Biochemist: The target is the Holliday junction resolvase RecU from Inquilinus limosus, possibly just one domain: MFEDHFTLMGKAAHVHRITDTAEVRGLNKTGFTKEQPSDFIVTENGVMYYAEVKSSSNPTSFPLSQIERGQRSAMIKQTAAGGLYFLFIHCLTKNIWFKVPAGVVLNAPKASLPWSSLNEYQWSIACKT

The starting binder is a nanobody, numbered sequentially along its chain: QVQLVESGGGLVQAGDSLRLSCAASGRTSRIVFMGWFRQAPGKERERVASIVLREGYKDYADSVKGRFTISRDNAKRTLYLQMNTLKPEDTAVYYCAARDIDNRLYWGQGTQVTVSS

Structure prediction before any mutation:
Amino acid sequence: MFEDHFTLMGKAAHVHRITDTAEVRGLNKTGFTKEQPSDFIVTENGVMYYAEVKSSSNPTSFPLSQIERGQRSAMIKQTAAGGLYFLFIHCLTKNIWFKVPAGVVLNAPKASLPWSSLNEYQWSIACKT
Amino acid sequence: QVQLVESGGGLVQAGDSLRLSCAASGRTSRIVFMGWFRQAPGKERERVASIVLREGYKDYADSVKGRFTISRDNAKRTLYLQMNTLKPEDTAVYYCAARDIDNRLYWGQGTQVTVSS
Repeated sequence: MFEDHFTLMGKAAHVHRITDTAEVRGLNKTGFTKEQPSDFIVTENGVMYYAEVKSSSNPTSFPLSQIERGQRSAMIKQTAAGGLYFLFIHCLTKNIWFKVPAGVVLNAPKASLPWSSLNEYQWSIACKT
Repeated sequence: QVQLVESGGGLVQAGDSLRLSCAASGRTSRIVFMGWFRQAPGKERERVASIVLREGYKDYADSVKGRFTISRDNAKRTLYLQMNTLKPEDTAVYYCAARDIDNRLYWGQGTQVTVSS
């Protein structure tokens, strides 16, 4: 579904799903899989970014606890390197999507992001129908 | 809007130290990243050091690791770059940069650092 948005953009976008392949060079002796920085790498209109997809049925806010430790670390490192990272959040109760820059997460004053605080990041997902 | 003003540049001898300062003003509460960049004549601008402000995460270019230290004043939005053991290769215009939560990028006017042999 999320990937379909970029497929419908044709040549204007490219999406790559980061597969949790066992690149054993990255595993410790216990066989634990390395944490992934995000679900996707996207190039959109010549701009490349990491993309993570989240959803929540919480009626008032997105809980930041849904962001995994490796994803938060990747937001920090990508930001420090001058790169881009977006969190795509689906508010299930309102059926609204948001494209949220990592800076909003990193600068959040509380453990959640109120849906009302994300209005300027509202994003329209394209669907096949 | 965010304004950035650099200071502390100058002419020094190889082996000397300098400390650059960058004062940020305006809507600084939304800044998530600050950094120092430099551009030598005929070269592309390169990142020297950066910090993710609330996390305190610092990153350095390999060419300055162990010699330069990025820091900030907790009470004010002032960014510093302590440059020790300066080399002629460090000669450049040094720019302060900031990125806000909407990924808008702001630049200072730059300060010249010249390191003579």

Where does it sit?

Structural biologist: Mainly against the target's helical residues Ile76, Lys77, Thr79 and Ala80, and Gly103, Val104, Leu106 and Asn107, with Leu84 on a strand and Glu120 and Tyr121 in a loop. All structures and binding effects here are predictions, not experimental findings. Each candidate mutates the best nanobody so far, the reference.

Biochemist: Would aspartate 102 to asparagine, in CDR3, loosen its grip?

Structural biologist: No, its predicted grip tightens, and this becomes the reference. Asp102 packs against and hydrogen-bonds to the target's Tyr121, but lies near the negative Glu120. Asparagine keeps both contacts while probably relieving that repulsion.

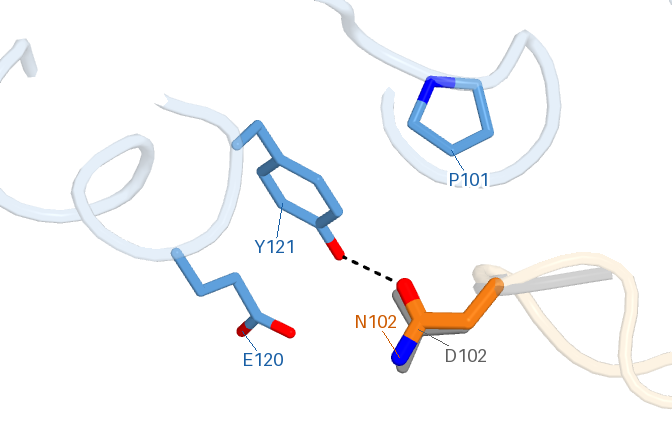
Aspartate 102 to asparagine near target Glu120 and Tyr121, with the old side chain gray, the new orange and the target blue. Here and below, any dashes link polar atoms that lie close in one sampled model; some don't hold up in repeat predictions, and the text doesn't count them.

Biochemist: Does asparagine 102 to leucine hold the target more firmly?

Structural biologist: No, far less firmly in the prediction, with no reliable pose. Leucine is similar in size but cannot hydrogen-bond to the target's Tyr121, suggesting this spot wants a polar group.

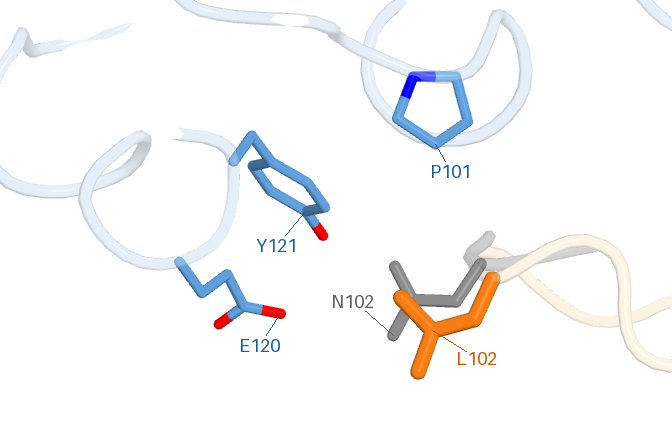
Asparagine 102 to leucine near target Glu120 and Tyr121.

Biochemist: Does phenylalanine 33 to serine, in CDR1, enhance affinity?

Structural biologist: Yes, predicted affinity rises, so we keep it. The ring lies against the target's Thr79 and Ala80, whereas serine only grazes Thr79. The binder's Ser50 now packs against Ala80, and its Val32 trades Asn107 for Leu106. Perhaps removing bulk lets these neighbours settle.

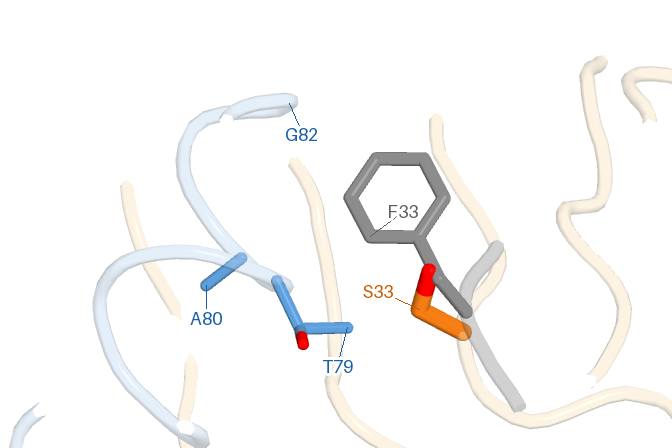
Phenylalanine 33 to serine beside target Thr79 and Ala80.

Biochemist: Would tyrosine 57 to glutamate, in CDR2, cost it grip?

Structural biologist: Yes, the modelled grip loosens sharply, and the pose becomes uncertain. Tyrosine covers the target's Ile76, Lys77 and Ala80. Glutamate could in principle pair with the lysine, but probably cannot replace that broad ring surface.

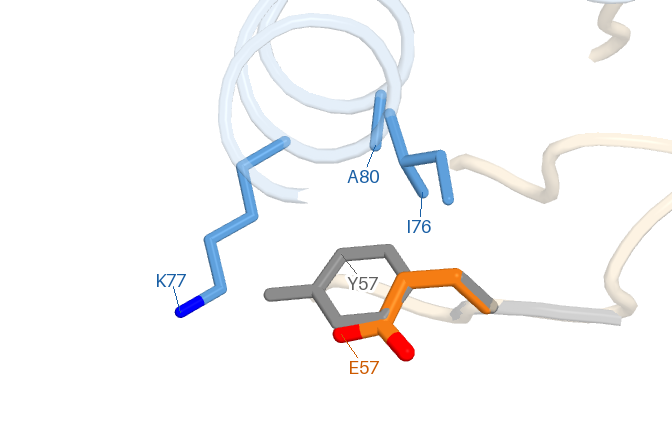
Tyrosine 57 to glutamate, overlaid on the reference pose, by target Ile76, Lys77 and Ala80.

Biochemist: I'm curious whether glutamate 55 to glutamine, arginine 99 to glutamine and isoleucine 101 to valine together give a firmer hold.

Structural biologist: Yes, firmer by prediction, and all three carry forward. Gln55 keeps the target's Ile76 and adds Leu106, including a backbone hydrogen bond. Gln99 gives up arginine's bond to the Gly82 backbone and just brushes Thr79. Val101 retains Gly103, Val104 and Asn107. The binder's Arg30 also gains a salt bridge to Glu120 and a hydrogen bond to Tyr121. No single mutation can take the credit.

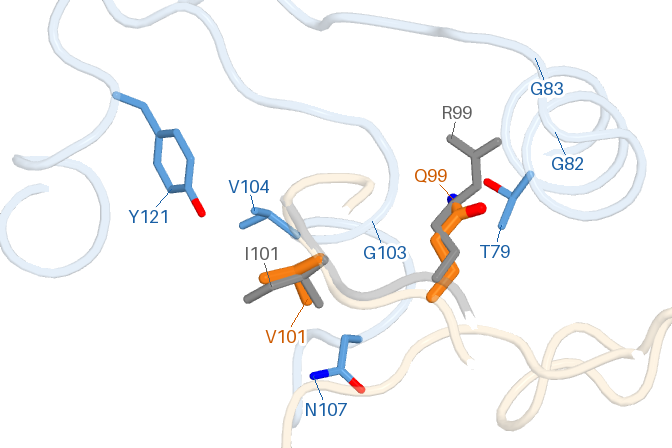
Isoleucine 101 to valine and arginine 99 to glutamine, with target Thr79, Gly82, Val104 and Asn107.

Biochemist: Is affinity enhanced by arginine 54 to serine, in CDR2?

Structural biologist: No, computed affinity is diminished. Arginine rests against the target's Asn107. Serine instead hydrogen-bonds to the Leu106 backbone, while the binder's Gln55 loses its own bond there and Val52 loses Ile76. The new bond seemingly fails to repay those losses.

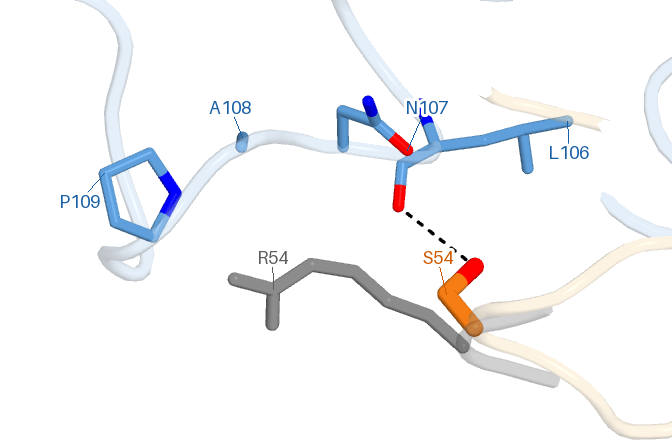
Arginine 54 to serine near target Leu106 and Asn107.

Biochemist: Would glutamine 99 to lysine, in CDR3, weaken the grip?

Structural biologist: Yes, greatly in the prediction, leaving no dependable pose. Glutamine hardly reaches the target's Thr79, and earlier references carry a positive arginine here, so neither contacts nor charge alone explain it.

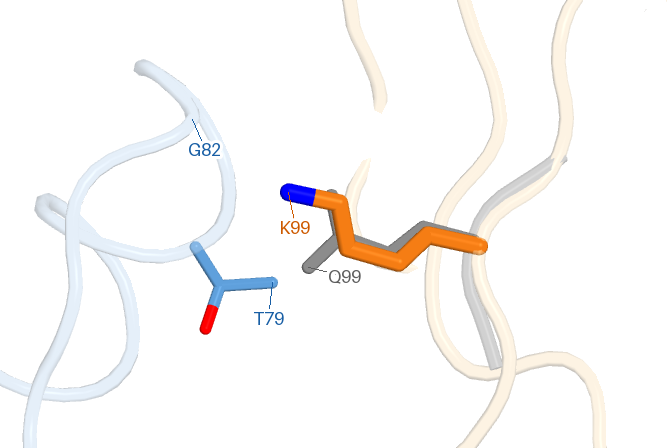
Glutamine 99 to lysine, overlaid on the reference pose, near target Thr79 and Gly82.

Biochemist: Is the target held more firmly with lysine 58 to threonine?

Structural biologist: No, about as firmly in the model, so the reference stands. Neither side chain at this CDR2 position makes lasting contact with the target.

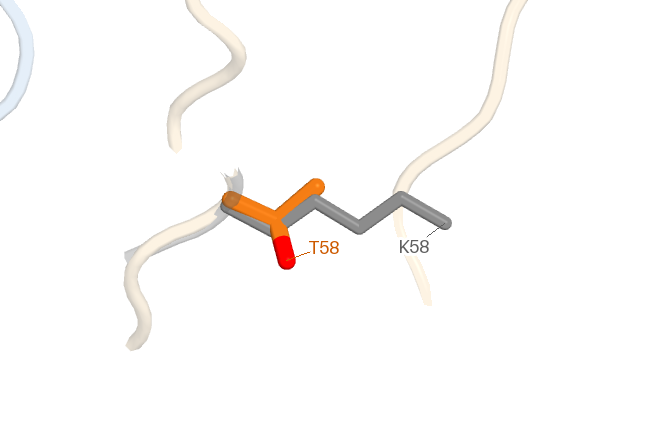
Lysine 58 to threonine, with no target residue close enough to draw.

Biochemist: Does asparagine 103 to tyrosine, in CDR3, raise affinity?

Structural biologist: No, predicted affinity falls steeply, and no trustworthy pose emerges. Asparagine fits against the target's Leu84, and the much larger ring may simply lack room.

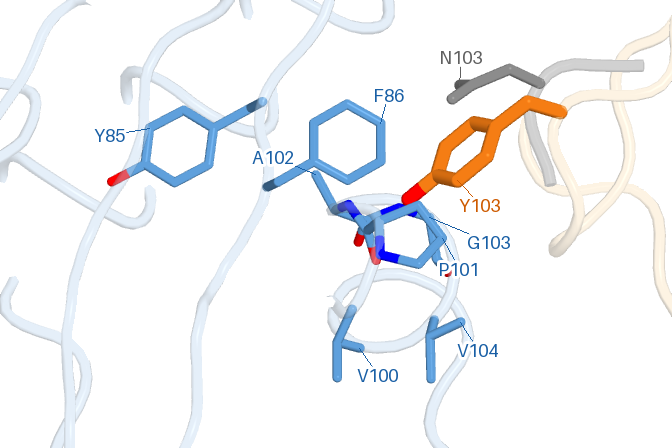
Asparagine 103 to tyrosine, overlaid on the reference pose, near target Phe86, Pro101 and Val104.

Biochemist: Would it lose grip with arginine 30 to serine, serine 33 to tryptophan and glutamine 99 to arginine?

Structural biologist: Yes, the expected grip loosens. Trp33 packs against the target's Thr79 and Ala80 and bonds to their backbone, and Arg99 meets Gly82. But Ser30 lacks arginine's links to Glu120 and Tyr121, and the binder's framework Arg47 lets go of Ala80 and Ala81. Tryptophan may crowd its neighbours, though this combination cannot establish that.

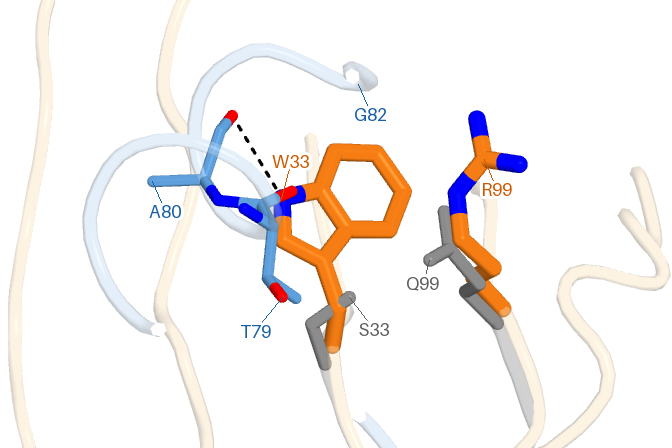
Serine 33 to tryptophan and glutamine 99 to arginine, with target Thr79, Ala80 and Gly82.

Biochemist: Do arginine 54 to lysine, glutamine 55 to aspartate and valine 101 to isoleucine make the hold firmer?

Structural biologist: No, the modelled hold is much weaker, with the pose in doubt. Aspartate is shorter than glutamine and cannot donate a hydrogen bond to the target's Leu106 backbone. Isoleucine at 101 appears in earlier references, so I suspect the CDR2 pair, without being able to separate them.

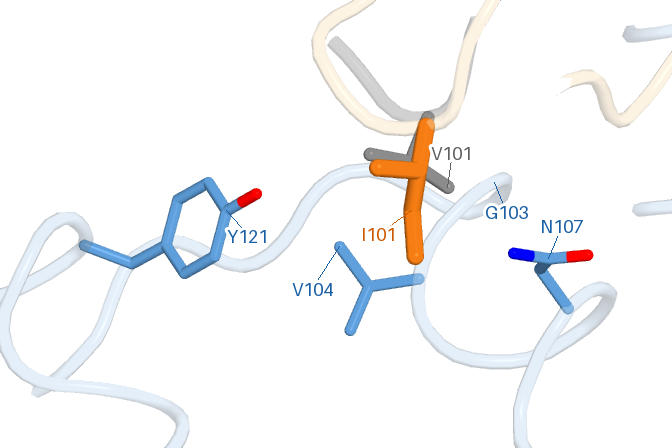
Valine 101 to isoleucine, overlaid on the reference pose, by target Gly103, Val104 and Asn107.

Biochemist: Is affinity higher with valine 32 to tyrosine, glutamine 55 to isoleucine and glutamine 99 to histidine?

Structural biologist: No, it is predicted to be far lower. Tyr32 adds the target's Thr79 to valine's contacts, but Ile55 keeps only Ile76, and His99 makes no stable contact. The binder's Ser50 also loses its bond to the Ala80 backbone, and Val52 loses Ile76. Those scattered losses plausibly outweigh the gain.

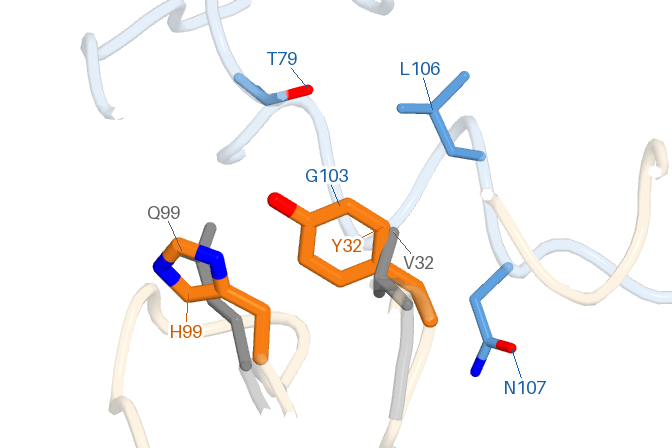
Valine 32 to tyrosine and glutamine 99 to histidine, with target Thr79, Gly103, Leu106 and Asn107.

Biochemist: Would valine 52 to leucine, in CDR2, loosen the grip?

Structural biologist: No, the computed grip stays about the same, and valine remains. Both cover the target's Ile76, Thr79 and Ala80, so the extra carbon apparently fits without adding much.

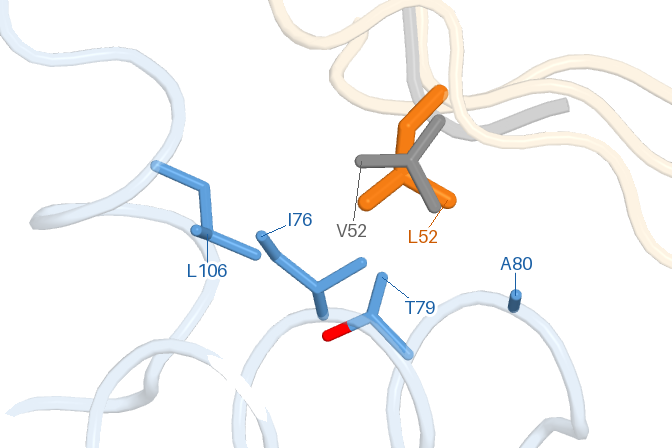
Valine 52 to leucine against target Ile76, Thr79 and Ala80.

Biochemist: What about serine 29 to proline, serine 33 to isoleucine and arginine 54 to asparagine: a firmer hold?

Structural biologist: No, a far weaker one is predicted. Ser29 hydrogen-bonds through its backbone to the target's Asn107, and proline, which has no backbone NH, loses that contact. Ile33 packs against Thr79 and Ala80, while the binder's Arg47 loses its Ala80 bond. Asn54 swaps Asn107 for the Leu106 backbone, as serine does. Any of the three could contribute.

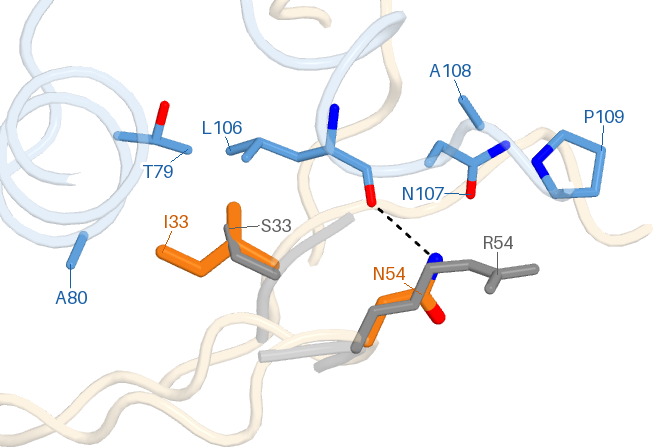
Arginine 54 to asparagine and serine 33 to isoleucine, with target Thr79, Ala80, Leu106 and Asn107.

Biochemist: Does arginine 30 to leucine, in CDR1, enhance affinity?

Structural biologist: No, predicted affinity is comparable, and arginine stays. Leucine only skims the target's Asn107. Arginine's links to Glu120 and Tyr121 disappear, as does a bond from the binder's Asn102 to Glu120. They seem to be worth little overall, perhaps because water competes for them.

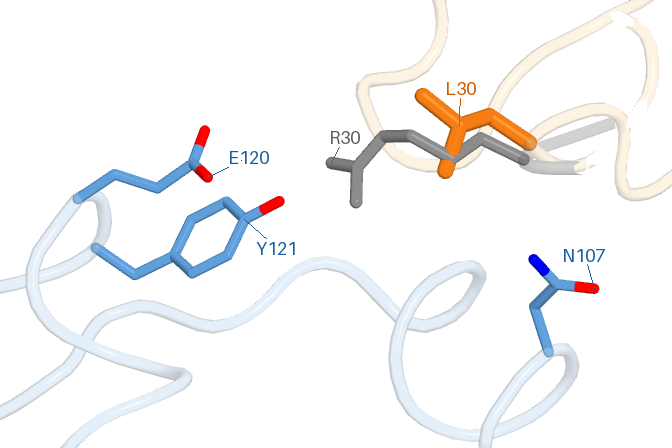
Arginine 30 to leucine near target Asn107, Glu120 and Tyr121.

Biochemist: Would valine 52 to isoleucine lose grip?

Structural biologist: No, the modelled grip is essentially unchanged, so the reference stays. Isoleucine keeps the target's Thr79 and Ala80 but misses Ile76, again suggesting some tolerance among aliphatic side chains.

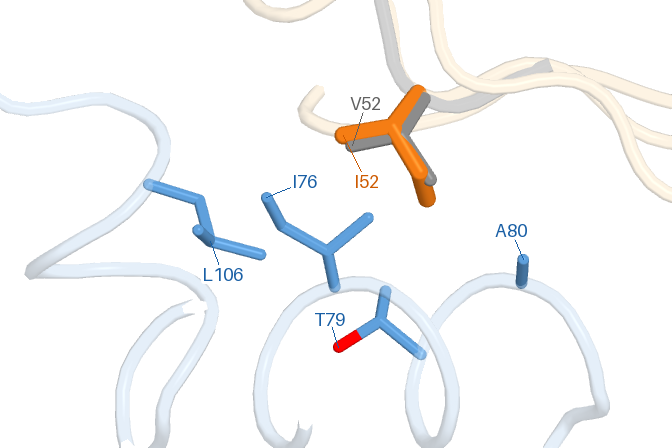
Valine 52 to isoleucine near target Ile76, Thr79 and Ala80.

Biochemist: Which design comes out best?

Structural biologist: The one carrying Ser33, Gln55, Gln99, Val101 and Asn102. It has a confidently modelled interface and is predicted to bind far better than the start: QVQLVESGGGLVQAGDSLRLSCAASGRTSRIVSMGWFRQAPGKERERVASIVLRQGYKDYADSVKGRFTISRDNAKRTLYLQMNTLKPEDTAVYYCAAQDVNNRLYWGQGTQVTVSS

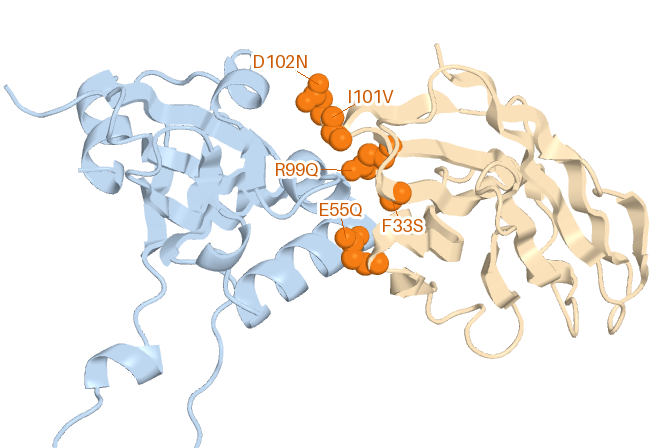
The final complex, with the target pale blue, the binder pale orange and the changed side chains as orange spheres.

Biochemist: So what does this target want?

Structural biologist: The predictions favor nonpolar cover for its helix around Ile76 and Ala80, from the binder's aromatic Tyr57 and an aliphatic residue at 52, with Arg47 and Ser50 bonding to the Ala80 backbone. Over the target's Gly103 to Asn107, the best design uses Val32, Val101, a long Arg54 and Gln55, though only position 54 is tested alone.

They also favor a small side chain at binder position 33, a neutral polar one at 102 beside the target's Glu120 and Tyr121, and a compact one at 103. Positions 30 and 58 look more forgiving. They argue against glutamate at 57, serine at 54, lysine at 99, aspartate or leucine at 102 and tyrosine at 103, and against assuming that an added contact means a better binder.